Changes to a nanobody against a Listeriaceae DUF3885 domain-containing protein

The target, a DUF3885 domain-containing protein from Listeriaceae: MSKSFETYFSHNFGKLQLEPPLFYHAPVGIRFELGDPAEMDEEIYFKRVNYRAKRLFQEIFEPSDLIYLVVDKDTDSIRRYLKNKNLKYSLSMDSNSRIILKCKIEDLRCIRMLQAILNVDLIRKPRLRGQCWFINTRTNIIFHAYDDRGLDIVGNEASLLRSLYTQYQDWILDYDRAQIDHYFIE

The starting nanobody, numbered sequentially along the chain: QVQLQESGGGLVQPGGSLRLSCAASGSPFFLLTLGWYRQDPGKGRELVALIDTAGDIDYAGSVKGRFTISRDNAKNTVYLEMSSLKPEDTAVYYCNAIRRGASGSEDDFWGQGTQVTVSS

Here is the predicted structure of the unmutated complex.
Amino acid sequence: MSKSFETYFSHNFGKLQLEPPLFYHAPVGIRFELGDPAEMDEEIYFKRVNYRAKRLFQEIFEPSDLIYLVVDKDTDSIRRYLKNKNLKYSLSMDSNSRIILKCKIEDLRCIRMLQAILNVDLIRKPRLRGQCWFINTRTNIIFHAYDDRGLDIVGNEASLLRSLYTQYQDWILDYDRAQIDHYFIE
Amino acid sequence: QVQLQESGGGLVQPGGSLRLSCAASGSPFFLLTLGWYRQDPGKGRELVALIDTAGDIDYAGSVKGRFTISRDNAKNTVYLEMSSLKPEDTAVYYCNAIRRGASGSEDDFWGQGTQVTVSS
């Protein structure tokens, strides 16, 4: 399993390191802002975070898509998010001790898992602390939500991300807008 | 932009107790990491206690078991309950807020400080 992953990943992403923030290491990507840092109403804040993350996730993944789910070391257990208890996973062969799971999107409780990732720095439960990368093997797009503030969507071809760039302009993180624009305007 | 106002300092005998309060405004309180630092004249500020946006807490070893940090997001207020106070706890106590952006940048904000004196 991890040897198969390493072959897949090296072929499609070369020497890319799966490290936060993924955007700065990837050939092309978009950083999205989830939470509104000026929103004073906690419930309105949570609703926007979950809405934006869910919409972006559903733009990247179809239920039948075959993925690699990569779970970083010291990450909370993901077992509650597995629909199929017989899914096999492996550990990475390096010092990172990552869990690598090859499955379909529909094998996971993805929206519940995503919500738990988004809760890590909030007074909400459940939380999934650590780092999880969702890698679509059909499109070679990586989805990485780090917390309620934002997420990265990266790939190896700008053309595969152009629809996201065009459709979600208002959600792009302003801090990195200039670099993101260069990927898609050139 | 974040404004912090401390209260509750004063003079107390060794073994006594105090409660410090810090009211925050100007930014969504539930997105702030809050903390208490203390400082002797001419020295750097020393972390006393920290409570993050998830409610996770960290204490300096010298105060663990004697001090309790808490936050009330409904009142936009962070507290430091100090018990079993010792003369070495004498310092100016500062409220601190950290605001983190999606880029990973952090802004620090400080109150003006409140004096705590432990003396017989």

All structures and binding outcomes described here were predicted by computation, and none was measured in a laboratory.

The first design made the change R99->K in the nanobody's CDR3, where the arginine had no steady contact with the target. It underperformed the starting design in silico and was dropped. The lysine found no partner either. Nearby, the nanobody's R100 gained a salt bridge to target D148 while its A102 left target R149 and L173, so the cost may have come from a shift in the loop.

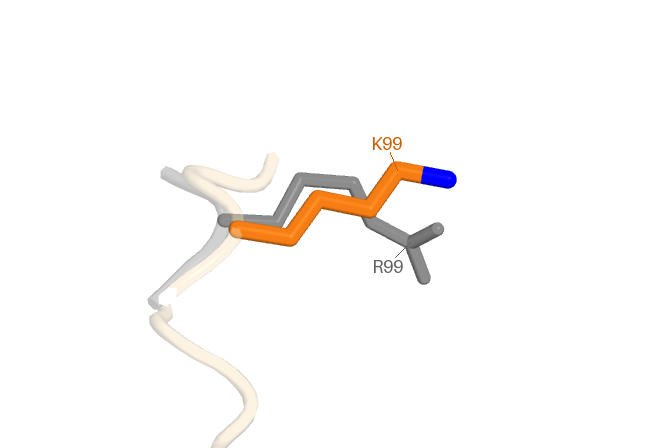
R99->K, with no target residue near enough to draw; close-ups show the old side chain in gray, the new one in orange and target residues in blue. Only one of the repeated predictions is pictured each time, with dashes for its possible hydrogen bonds; a bond that most other predictions lack is treated as absent in the text.

The next design combined S27->T and P28->T in CDR1. The serine had only grazed target M40, whereas the proline lay against the target loop from P37 to M40. In silico, the pair underperformed the start by a wide margin. T27 still grazed M40, and T28 hydrogen-bonded to the backbone of target P37 and E39. Those bonds may have been a poor exchange for the rigid proline's broad fit, although the two changes were not separated.

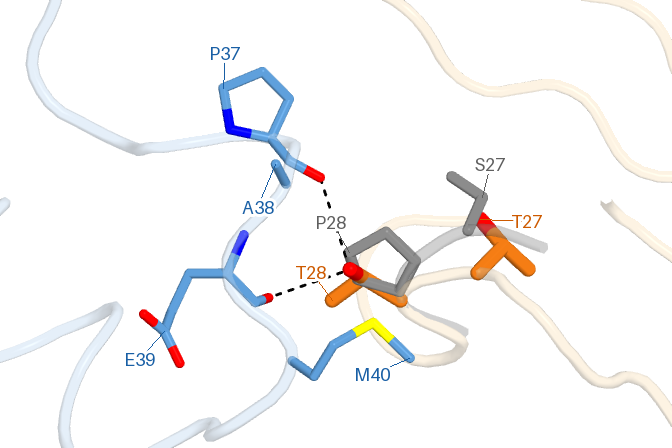
S27->T and P28->T beside target P37, A38, E39 and M40.

F30->Y in CDR1 was then paired with A54->Y in CDR2. The phenylalanine had rested on E42 and Y45 in a target helix, and the alanine sat against target D121, its backbone hydrogen-bonded to target R127. This design greatly underperformed the start in silico. Y30 added a hydrogen bond to the target's E39 backbone, and Y54 engaged target D121, L122 and R127, but the nanobody's A102 lost target R149 and L173. Accommodating the extra bulk may have disturbed the fit elsewhere.

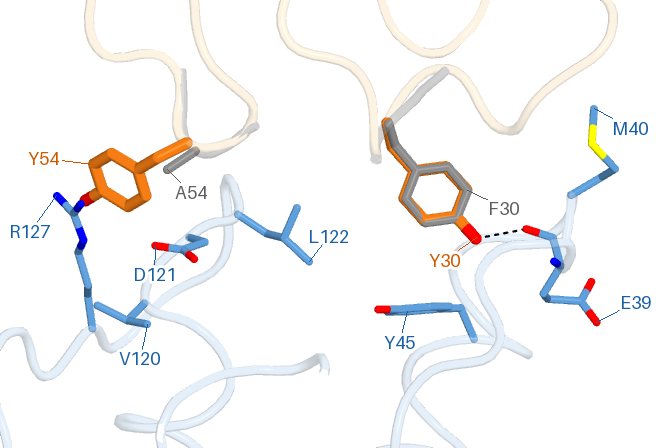
F30->Y and A54->Y, with target residues including E39, Y45, D121, L122 and R127.

D108->S replaced a CDR3 aspartate that had no steady hold on the target. The design outperformed the start in silico and became the best design so far. The serine made no steady contact either, but the backbone of the nanobody's A102 now hydrogen-bonded to R31 and Y146 on the target's strands. The benefit was probably indirect, with CDR3 settling differently once the charge was gone.

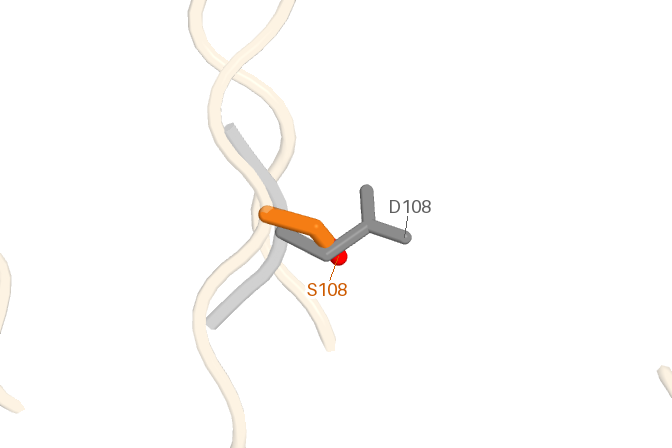
D108->S, with no target residue near enough to draw.

On that background came T53->S in CDR2 and G101->Y in CDR3. The threonine had hydrogen-bonded to the backbone of target D121, and the glycine just brushed target R149. Together they outperformed the best design so far in silico, and both were carried forward. S53 kept the hydrogen bond, and Y101 still only brushed R149. The nanobody's R99, however, now leaned on target P37 and bonded to its backbone, while its L31 let go of that proline. Replacing a flexible glycine may have steadied CDR3, but neither change can be credited alone.

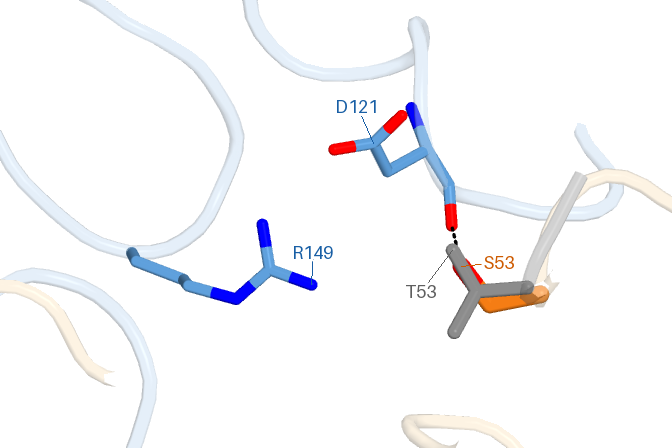
T53->S, with target D121 and R149.

Back in CDR1, S27->A was combined with F30->Y. The serine had lightly touched target M40, and the phenylalanine now lay along target D41, E42 and Y45. In silico the design was level with the best design so far, and it was not kept. A27 remained peripheral, while Y30 preserved the ring's contacts and added a bond to the target's E39 backbone. Tyrosine thus seemed tolerable here, which cast suspicion on A54->Y in the earlier pair.

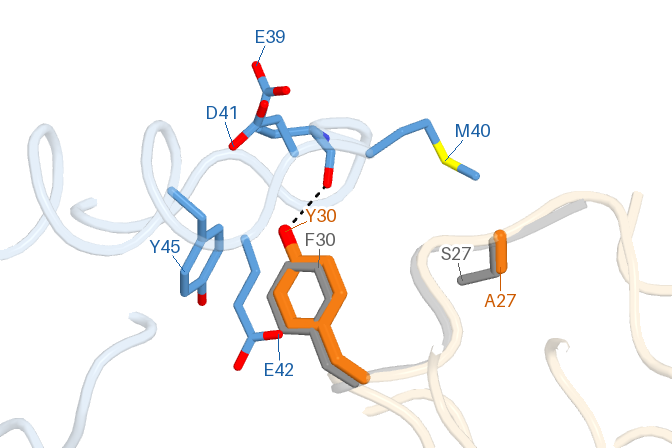
S27->A and F30->Y beside the target stretch from E39 to E42 and Y45.

Another design made R100->P and Y101->E in CDR3. The arginine had lain against target R149, despite their like charges, and hydrogen-bonded to it through its own backbone; the tyrosine made only slight contact there. The result underperformed the best design so far severely in silico. P100 still touched R149 but lost the hydrogen bond, E101 formed no salt bridge, and the nanobody's R99 came off target P37. Proline has no amide hydrogen and restricts the backbone, so it may have distorted the loop, though the glutamate could share the blame.

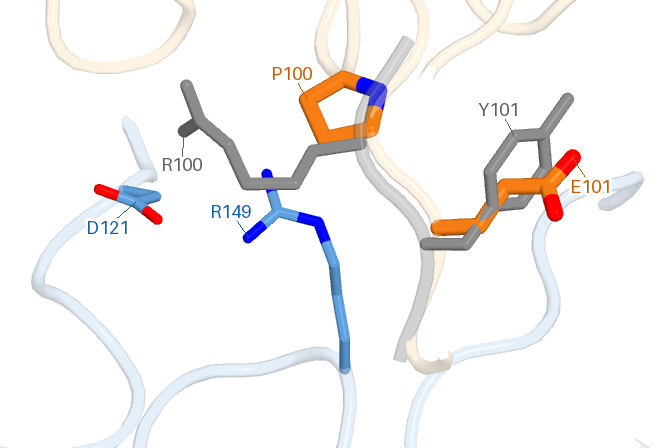
R100->P and Y101->E, with target D121 and R149.

F30->R put a positive charge in place of the CDR1 ring that rested on target D41, E42 and Y45. It underperformed the best design so far in silico. The arginine still reached E42 and Y45 and bonded to the backbone of target E39 and M40, but made no salt bridge with the nearby acids. CDR2 also lost its links to target R127 and R129. This patch apparently suited an aromatic ring better than a flexible, charged chain.

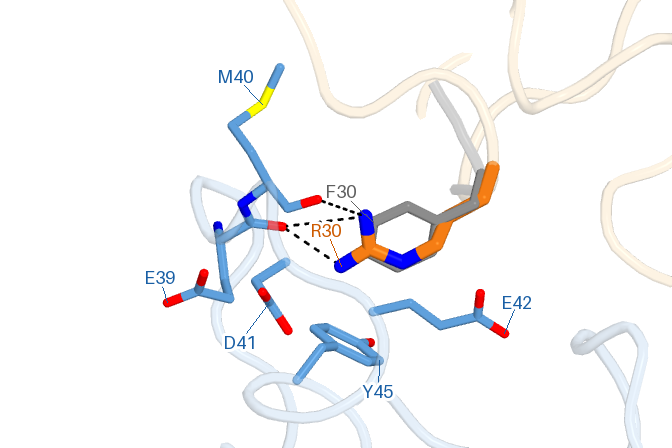
F30->R beside target E39, M40, D41, E42 and Y45.

In CDR2, D56->T replaced an aspartate that formed a salt bridge with target R129. The design neither outperformed nor underperformed the best design so far in silico, and it was set aside. The threonine scarcely reached R129, suggesting that the bridge had contributed little, as is common for ion pairs exposed to water.

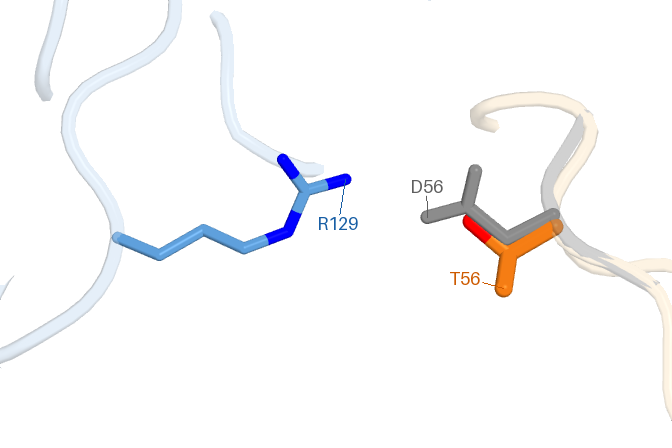
D56->T beside target R129.

P28->L in CDR1 was next joined with Y101->E in CDR3. The proline had fitted against target P37 through M40, and the tyrosine skimmed target R149. In silico, this combination underperformed the best design so far. The leucine contacted target E39, M40, D41 and Y45 but not P37 or A38, and E101 again made little of R149. The nanobody's R99 also lost P37. A weakened grip on that target loop was a plausible cause, and either change could have contributed.

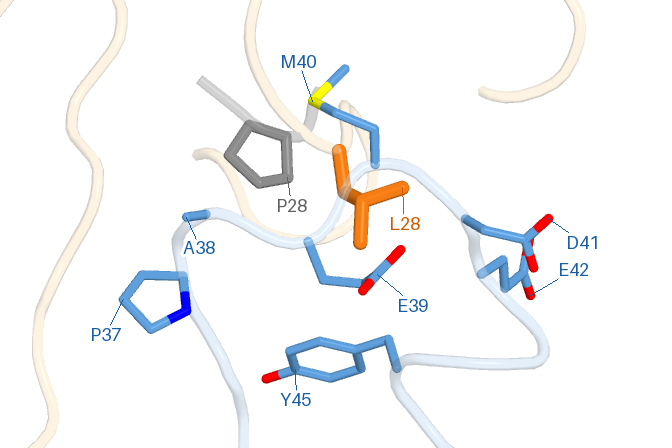
P28->L beside the target stretch from P37 to E42 and Y45.

The single change S53->F replaced the CDR2 hydroxyl that bonded to the backbone of target D121. It underperformed the best design so far heavily in silico. The ring lay against D121 but could not make that bond, and backbone hydrogen bonds from the nanobody's A54 to target R127 and from its R100 to target R149 disappeared too. The side chain was probably too large, pushing neighboring parts of the interface out of place.

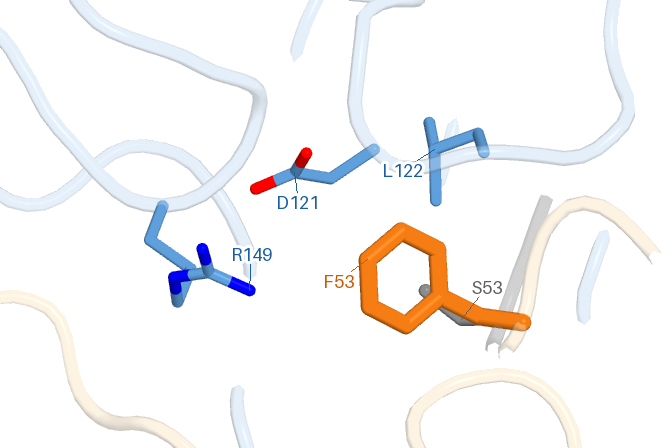
S53->F, with target D121, L122 and R149.

S103->W enlarged a CDR3 residue that had rested against target Y175. The design roughly matched the best design so far in silico and was not adopted. The tryptophan covered target L173 as well as Y175, while the nanobody's R100 lost its close fit against target R149. There was apparently room for a large ring here, but the gain and the loss may have cancelled.

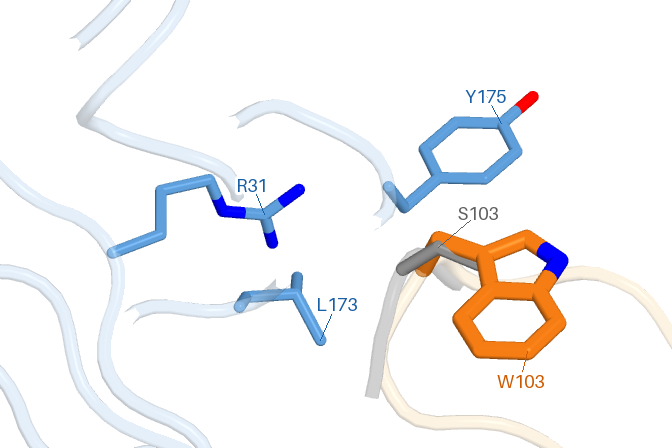
S103->W beside target R31, L173 and Y175.

R99->S and Y101->W followed, both in CDR3. The arginine had leaned on target P37 and bonded to its backbone, and the tyrosine lay at the fringe of target R149. In silico there was no real difference from the best design so far, which stayed in place. S99 had no steady contact, but W101 settled against P37. Aromatic rings pair well with proline, so the tryptophan may have made up for the arginine.

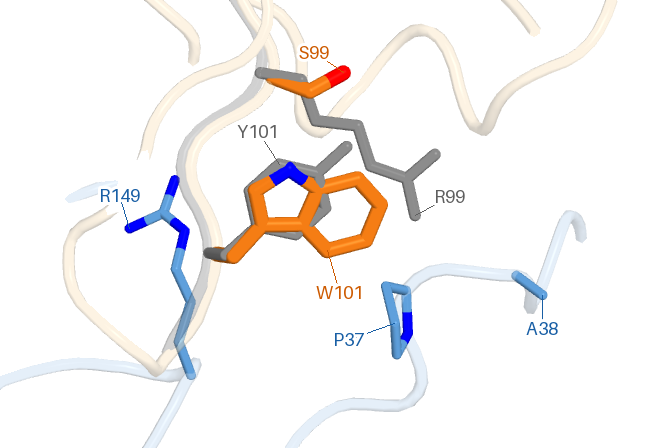
R99->S and Y101->W, with target P37, A38 and R149.

Another design coupled S53->G in CDR2 with Y101->M in CDR3, replacing the serine bonded to the target's D121 backbone and the tyrosine that brushed target R149. It performed about as well in silico as the best design so far and was not carried forward. The glycine only skimmed target D121 to I123, but the neighboring A54 gained a backbone-to-backbone bond with D121. M101 took over target P37 from the nanobody's R99. Small size may therefore have mattered more at position 53 than the hydroxyl itself.

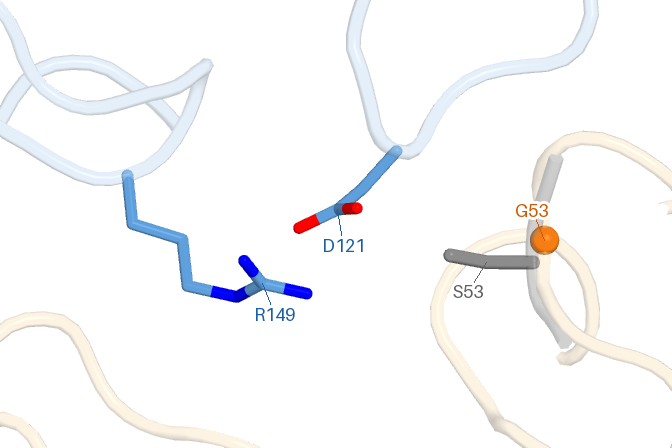
S53->G, with target D121 and R149.

The same serine and tyrosine, one bonded to target D121 and the other just touching target R149, were then changed by S53->L and Y101->N. This pair underperformed the best design so far in silico. N101 made a backbone hydrogen bond to R149, but the leucine hardly engaged the target, and the nanobody's A54 and D56 lost their holds on target D121, R127 and R129. That fitted the idea that bulk at position 53 displaced CDR2, although the asparagine's part was unresolved.

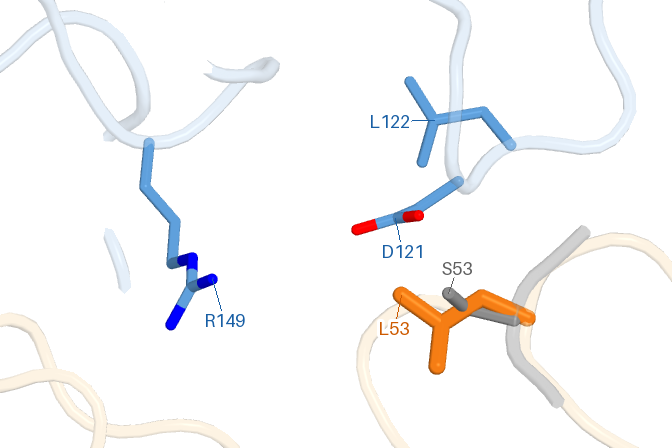
S53->L, with target D121, L122 and R149.

D56->Q in CDR2 came together with R99->K in CDR3. The aspartate had paired with target R129, and the arginine held target P37. In silico the design outperformed the best design so far and took its place. Q56 had no steady contact, again suggesting a dispensable salt bridge, while K99 kept both the contact with P37 and the bond to its backbone. These contacts did not explain the gain. Lysine had been unfavorable in the starting design, where position 99 did not hold P37, so either its setting mattered or the glutamine supplied the benefit.

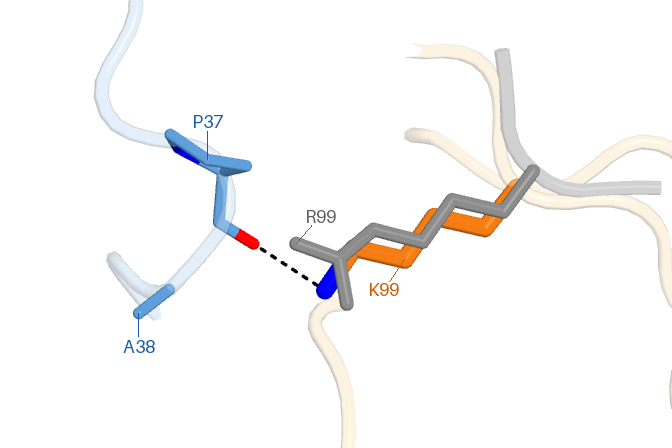
R99->K beside target P37 and A38.

From there, K99->W and R100->D changed the adjacent CDR3 residues that held target P37 and R149, respectively. The design underperformed the best design so far drastically in silico. Neither new residue could be placed reliably against the target, so no contacts could be interpreted. An aspartate might seem a natural partner for R149, but this pair gave no support to that idea.

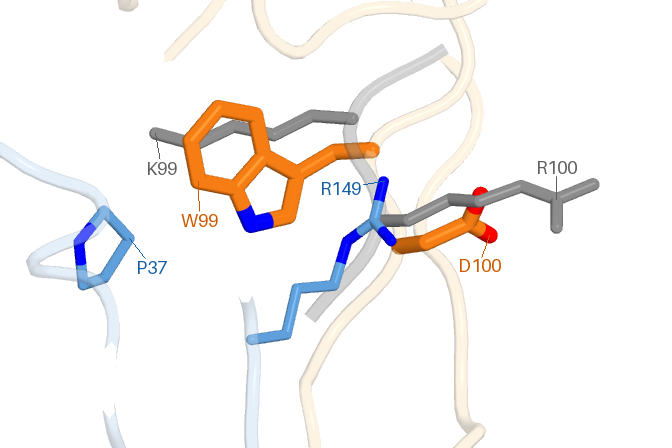
K99->W and R100->D, with target P37 and R149.

A54->F enlarged the CDR2 alanine that sat against target D121 and bonded through its backbone to target R127. In silico, it underperformed the best design so far by a large margin. The phenylalanine made only glancing contact with target V120, D121, L122 and R127, and the hydrogen bond was gone. Together with the earlier tyrosine, this suggested that the site could not take a ring without disturbing the fit.

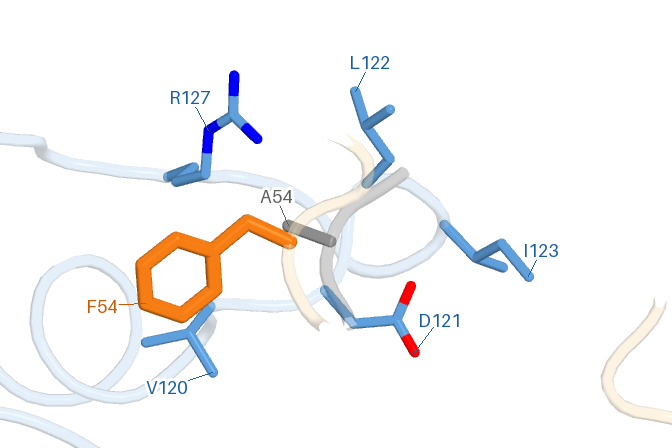
A54->F beside target V120, D121, L122, I123 and R127.

The best design overall carried T53->S, D56->Q, R99->K, G101->Y and D108->S. It far outperformed the start in silico, and its interface was predicted with confidence.

Its sequence was: QVQLQESGGGLVQPGGSLRLSCAASGSPFFLLTLGWYRQDPGKGRELVALIDSAGQIDYAGSVKGRFTISRDNAKNTVYLEMSSLKPEDTAVYYCNAIKRYASGSEDSFWGQGTQVTVSS

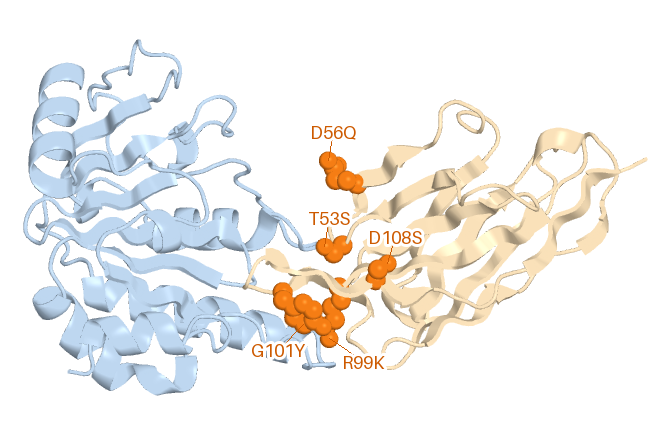
The whole final complex, with the target in pale blue, the nanobody in pale orange and the side chains that differ from the start as orange spheres.

Against this target, the predictions favored a CDR1 with proline at 28 against the target's P37 to M40 loop, an aromatic ring at 30 against target D41, E42 and Y45, and L31 also on Y45. In CDR2 they favored small residues, with serine at 53 bonded to the target's D121 backbone and alanine at 54 bonded through its backbone to target R127. Position 56 needed no salt bridge.

In CDR3, the favored arrangement placed K99 and Y101 on target P37, R100 along target R149, A102 against target R31, R149 and L173, and S103 on target Y175. Serine was preferred to aspartate at 108, and tryptophan was tolerated at 103. The predictions argued against bulk at 53 or 54 and arginine at 30. Less certainly, because these changes came only in pairs, they also disfavored replacing P28 or R100 and placing glutamate at 101.